The target is a DNA-binding response regulator of the OmpR family from Sphingobacteriaceae, possibly a single domain of it.

Target sequence: MKRILVIEDDQDIADIVEYALTEKYMVQTQTDNNLILNSIENFTPDLIMLDNQLGQKNAPEIIKQIKSVDAYKNIPFVLFSGHHDIKRIAIEIDADAYLAKPFSLVDLYSCIDLVLTDCA

Starting nanobody, numbered sequentially along the chain: EVQLQASGGGFVQPGGSLRLSCAASGSISVYSEIGWFRQAPGKEREFVSAIKTDSSGSSYYADSVKGRFTISRDNSKNTVYLQMNSLRAEDTATYYCAPGFILRSRGGSDYWGQGTQVTVSS

Structure prediction before any mutation:
Amino acid sequence: MKRILVIEDDQDIADIVEYALTEKYMVQTQTDNNLILNSIENFTPDLIMLDNQLGQKNAPEIIKQIKSVDAYKNIPFVLFSGHHDIKRIAIEIDADAYLAKPFSLVDLYSCIDLVLTDCA
Amino acid sequence: EVQLQASGGGFVQPGGSLRLSCAASGSISVYSEIGWFRQAPGKEREFVSAIKTDSSGSSYYADSVKGRFTISRDNSKNTVYLQMNSLRAEDTATYYCAPGFILRSRGGSDYWGQGTQVTVSS
């Protein structure tokens, strides 16, 4: 069963995404930006979902931190955000995919399945 | 689940035109975006163009195809089109359509189907 780490500082959004995904995947959420690397080490995700707005930090900063660790740099990631320019941001940080909020369950599952299958 | 099938490829000379079709087995609006991707031999699959399925119909293009390719849709036929003009040898590839929120391919999946071959050669 594939393992999805959801990095989202809004607990309500994190809970909704976790609830939607737990039928098909093992899911862990992380709402504290200071604990992201610990979560990756302990959970060993197959895919990271990353919100663009993470309190004080943004997705480019977080991805730079993750990719600085060789063991984590090849983990595929999906950017999700309500930002009007999310596609440009996702391309700039080399995301595997993006999901514009609000997104449907069909888009969510298709996105994750395609990214995970393509990386297999 | 709505399946997407690309067609309309062929052989053309440099400077020629082709129109590709992406036919859906159901409503294309189930996905928020539909996109075109291409893969040349020995290369990774790359993004070409995408179109939003909402009323805005906003479209996006890779820099390498801007001004030459036009993406469009016909909701009544559940089909997305890619009009390719001013074709160049570097446009030679197998073309695929998929939900447009996918940005890169790592080459490990049969999920993309057969695609449609476009060959630009004199």

All structures and outcomes here are computed, and no affinity has been measured.

Would ordering P to F at position 99 with L to E at position 103 give a better binder than the starting design? In the binder's CDR3, P99 rests on target L114, while L103 packs against target A90, I91, A97 and Y98.

Prediction: No, a far worse binder. No reliable pose emerges. A charge probably suits that nonpolar patch poorly, though either replacement could be responsible.

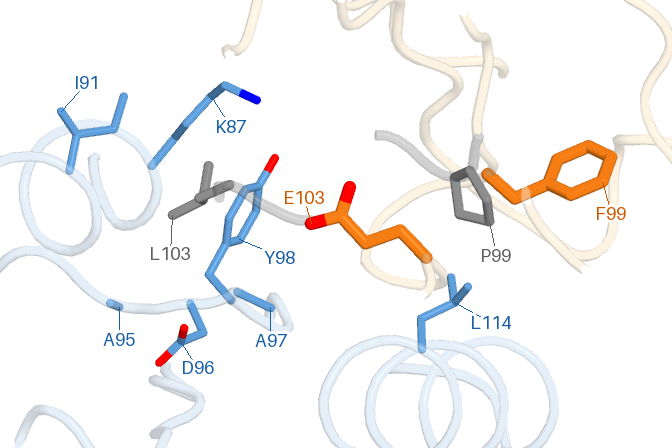
Replacements at 99 and 103, overlaid on the parent's pose near target I91, Y98 and L114, with old side chains gray, new ones orange and target residues blue. Only one of the repeated predictions is pictured each time, with dashes for its possible hydrogen bonds; only those that persist from model to model count as bonds in the text.

Judge R to K at position 104 with S to V at position 105: does binding drop? In CDR3, R104 forms salt bridges with target D94 and D96, and S105 hydrogen-bonds to target D118.

Prediction: No, it holds steady, and the parent stays. K104 keeps the D94 bridge and the backbone bond to D96, while V105 only grazes D118. The lost side-chain bonds seem dispensable.

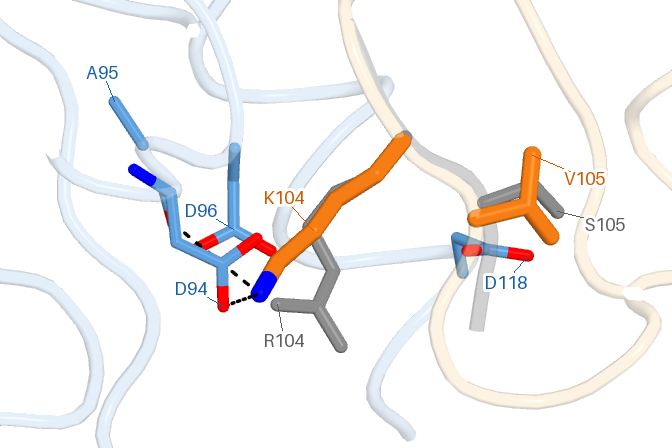
Replacements at 104 and 105, with target D94, D96 and D118.

Is F to H at position 101 with I to L at position 102 an improvement or a regression? In CDR3, F101 pairs its backbone with target Y98 and packs against Y98, D107, S110 and C111. I102 leans on target L114.

Prediction: A large regression. The model finds no convincing pose. This stretch may be sensitive to side-chain shape, but the two effects cannot be separated.

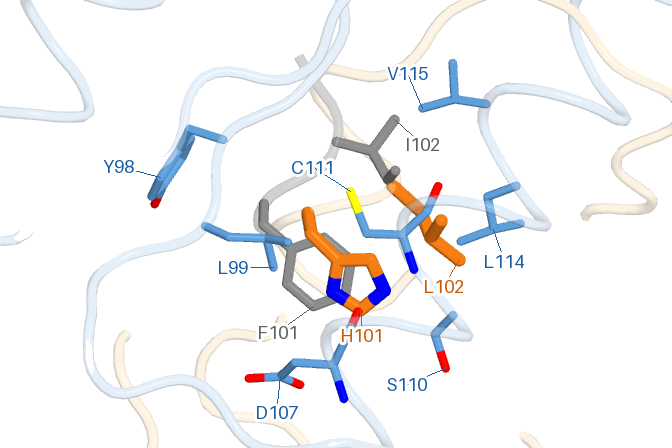
Replacements at 101 and 102, overlaid on the parent's pose near target Y98, C111 and L114.

How would S to R at position 32 with A to V at position 50 change the interaction? S32, in CDR1, hydrogen-bonds to target D107 through both backbone and side chain. A50, in CDR2, just brushes target K87.

Prediction: It would weaken it, leaving the pose uncertain. Arginine complements aspartate in charge, but may be too long for a spot that serine fits. The valine could also contribute.

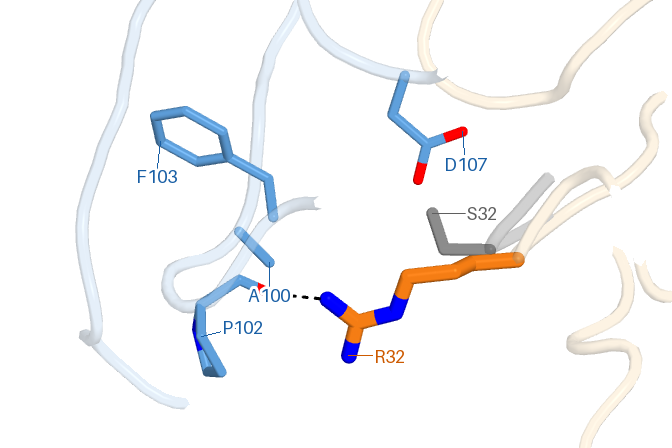
S to R at position 32, with target F103 and D107.

Would V to R at position 30 with Y to D at position 31 make a better binder? In CDR1, V30 lightly touches target V106 and D107, and Y31 lightly touches target D107 and S110.

Prediction: No, a worse binder, with no dependable pose. D31 might be repelled by target D107, though such faint original contacts explain little.

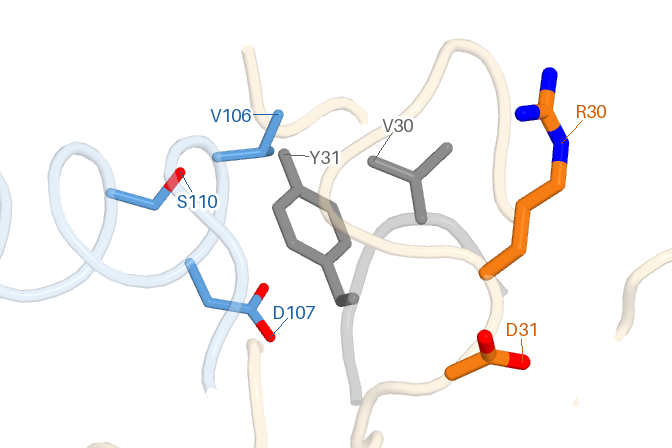
Replacements at 30 and 31, with target V106, D107 and S110.

Does binding drop with F to Q at position 101 and L to W at position 103? The binder's F101 and L103 both pack against target Y98, and their backbones pair with target Y98 and D96 respectively.

Prediction: Yes, it drops sharply, and no pose is trustworthy. Tryptophan may be too bulky for the leucine's site, although this pair alone cannot show that.

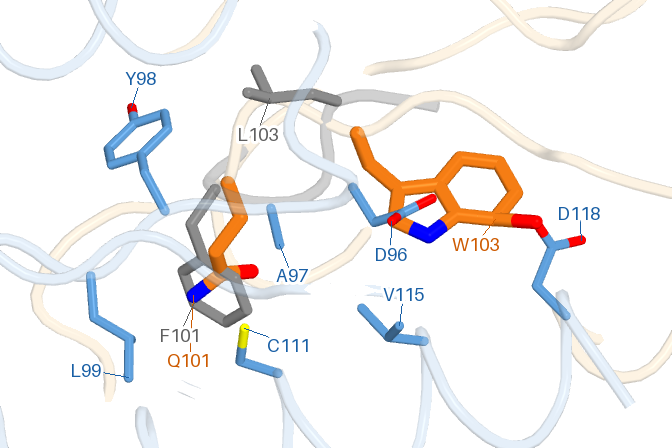
Replacements at 101 and 103, with target D96, Y98 and C111.

Is R to K at position 106 with Y to R at position 111 an improvement or a regression? In CDR3, R106 forms a salt bridge with target D96, hydrogen-bonds to N74 and D118, and packs on P76 and C119. Y111 lies against target L114.

Prediction: An improvement, and this design becomes the parent. K106 merely skims target N74, while R111 gains a salt bridge with target D113. That new charge pair may help, but both replacements arrived together.

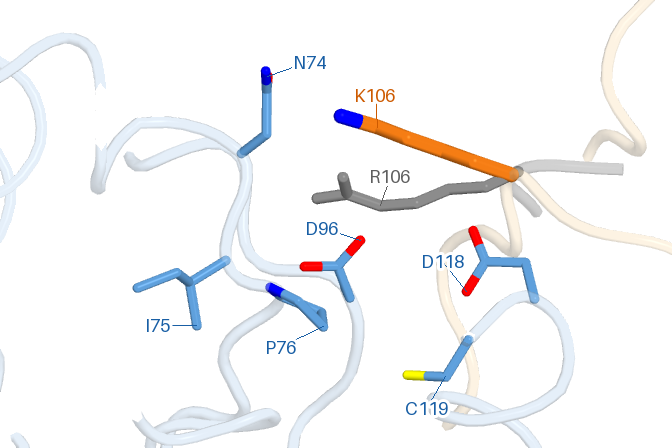
R to K at position 106, with target N74, D96 and D118.

How would G to S at position 108 change the interaction? This CDR3 glycine now makes only slight contact with target D118.

Prediction: It likely wouldn't change it, so the glycine stays. S108 just reaches target T117, and binder V30 settles against target V106. The serine seems to find little to hold.

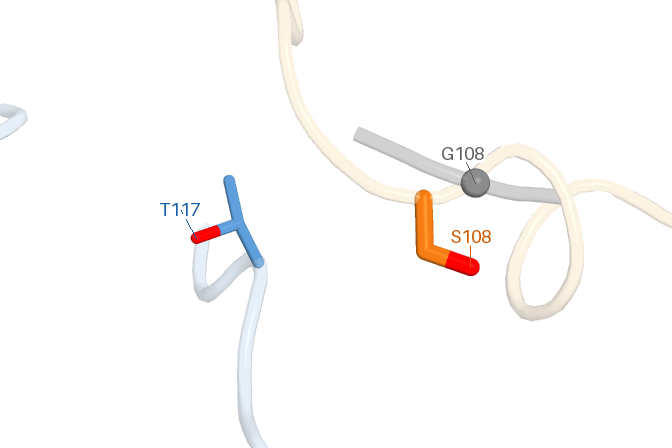
G to S at position 108, with target T117.

Would ordering V to D at position 30 give a better binder than the parent? This CDR1 valine grazes target S104, V106 and D107.

Prediction: No, an equivalent binder, and V30 stays. D30 packs against target V106 and bonds to target S104 through its backbone. The position is probably peripheral enough to tolerate a negative charge.

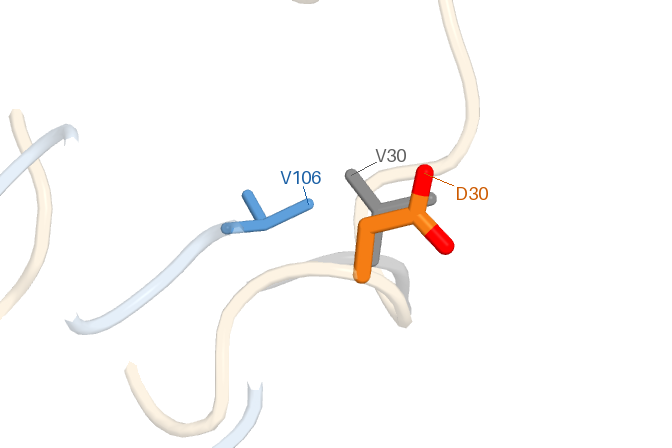
V to D at position 30, with target V106.

Judge S to H at position 32 with P to E at position 99: does binding drop? The binder's S32 hydrogen-bonds to target D107, and its P99 sits on target L114.

Prediction: Yes, it drops steeply, without a credible pose. Histidine may crowd D107, or glutamate may fit badly against a leucine. Losing proline could also loosen the loop.

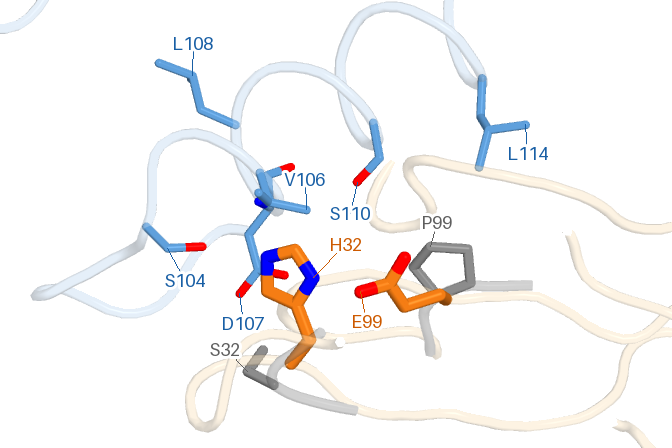
Replacements at 32 and 99, overlaid on the parent's pose near target D107, S110 and L114.

Is S to K at position 32 with G to S at position 100 an improvement or a regression? S32 supplies CDR1's hydrogen bonds to target D107, while G100 in CDR3 scarcely meets target Y98.

Prediction: A large regression, with the pose unresolved. Again a larger residue at 32 accompanies a loss, suggesting limited room, though the loop may also need glycine's flexibility.

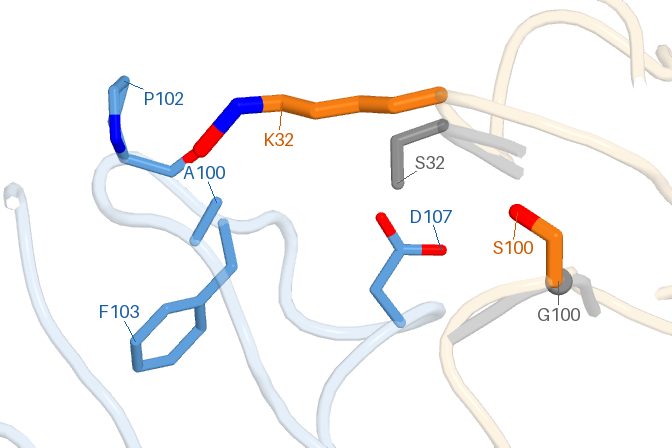
Replacements at 32 and 100, with target F103 and D107.

How would F to Q at position 101 with K to R at position 106 change the interaction? The parent's F101 packs against target Y98, L99, D107 and C111, and its K106 hardly touches target N74.

Prediction: It likely wouldn't change it, and the parent stays. Q101 keeps the backbone pairing and packing with Y98 and hydrogen-bonds to D107. R106 regains its bonds to target N74 and D96. Position 101 apparently needs no ring, which points to tryptophan at 103 as the earlier problem.

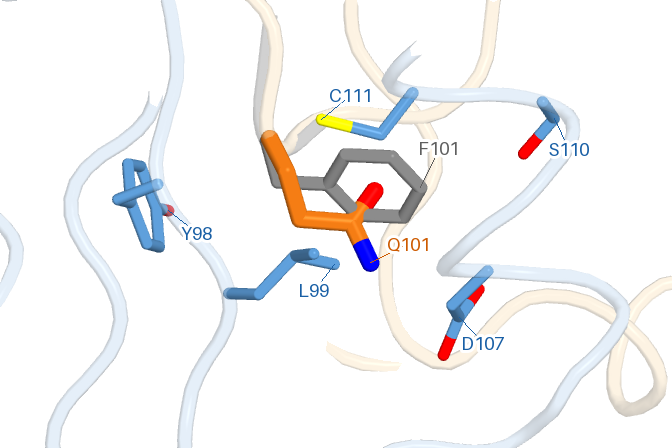
F to Q at position 101, with target Y98, D107 and C111.

Would F to I at position 101 with R to Y at position 104 make a better binder? The binder's F101 lies between target Y98 and C111. Its R104 bridges to target D94 and D96, but sits near the like charge of target K67.

Prediction: No, a far worse binder, lacking a reliable pose. Isoleucine branches next to the backbone and may disturb the pairing with Y98, but the tyrosine cannot be ruled out.

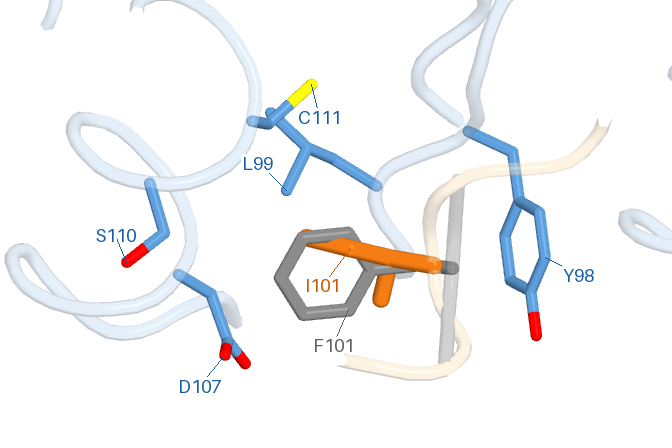
F to I at position 101, with target Y98, D107 and C111.

Does binding drop with F to Q at position 101 alone? The binder's F101 pairs its backbone with target Y98 and also contacts L99, D107 and C111.

Prediction: No, it climbs, and Q101 joins K106 and R111 in the new parent. Q101 retains the pairing and packing with Y98, while binder S105 and framework W112 gain hydrogen bonds to the backbone of target L114. The slimmer side chain may let the loop settle differently. Since the same replacement gave no gain alongside R106, lysine appears preferable there despite touching less.

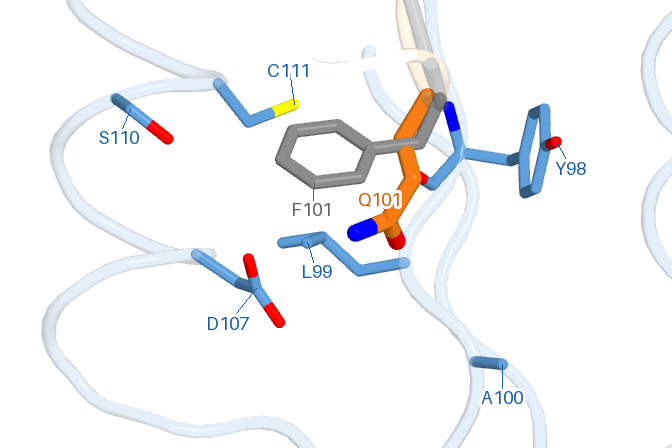
F to Q at position 101, with target Y98, L99 and D107.

Is P to R at position 99 with S to K at position 105 an improvement or a regression? The binder's P99 now packs against target S110 and L114, and its S105 hydrogen-bonds to the L114 backbone.

Prediction: A large regression, with no convincing pose. Every design that replaces P99 has fared badly, suggesting that its compact ring matters, though each also carried another replacement.

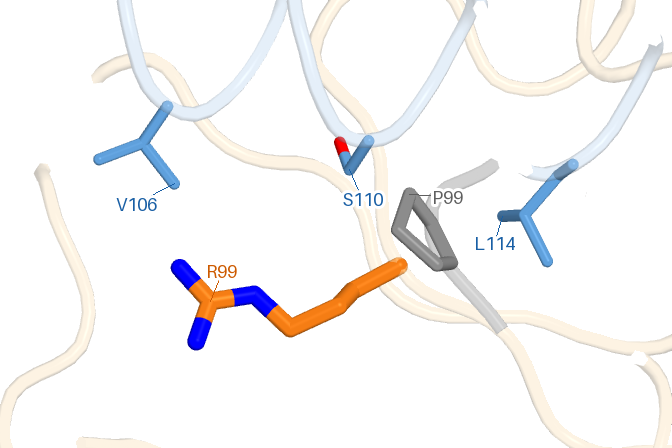
P to R at position 99, overlaid on the parent's pose near target V106, S110 and L114.

How would Y to F at position 31 with R to F at position 104 change the interaction? The binder's Y31 packs on target V106. Its R104 still bridges to target D94 and D96, close to K67.

Prediction: It would strengthen it, and both replacements are kept. F31 stays on V106, and F104 keeps only the backbone pairing with D96. Binder V30 gains contacts with target S104 and V106, and P99 with target C111. Relief of repulsion from K67 may help, but neither replacement was tested alone. The salt bridges at 104 appear unnecessary.

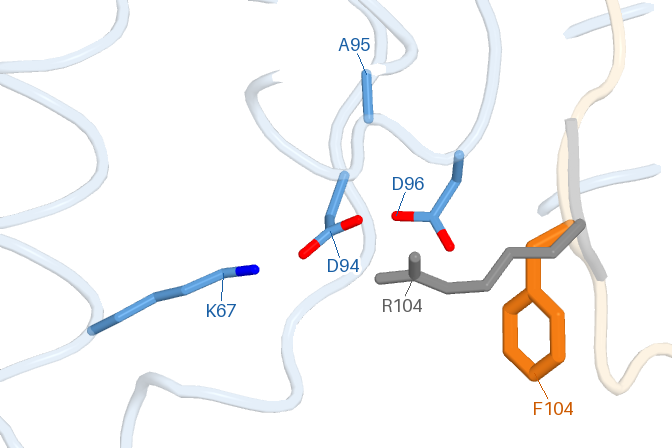
R to F at position 104, with target K67, D94 and D96.

This design is the best overall and is predicted to bind far better than the start. It carries F31, Q101, F104, K106 and R111: EVQLQASGGGFVQPGGSLRLSCAASGSISVFSEIGWFRQAPGKEREFVSAIKTDSSGSSYYADSVKGRFTISRDNSKNTVYLQMNSLRAEDTATYYCAPGQILFSKGGSDRWGQGTQVTVSS

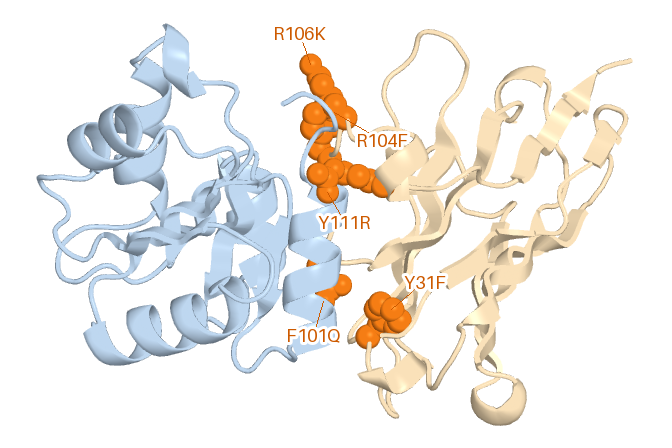
The final complex, with the target pale blue, the binder pale orange and side chains that differ from the start as orange spheres.

The predictions favor a CDR3 whose backbone pairs with target Y98 and D96 through positions 101, 103 and 104. Glutamine is preferred at 101, where it lies against Y98 and can reach D107. Leucine at 103 suits the nonpolar patch of target A90, I91 and Y98, while P99 and I102 cover target C111 and L114. Position 104 can do without a charge, and lysine is favored over arginine at 106. R111 pairs with target D113 and D118. In CDR1, the favored arrangement has a small serine at 32 bonding to target D107 and an aromatic residue at 31 against target V106.

The predictions argue against large residues at 32, replacing P99, charge or extra bulk at 103, and histidine or isoleucine at 101, although all these warnings come from paired replacements. The replacements tried singly at 30 and 108 make little predicted difference.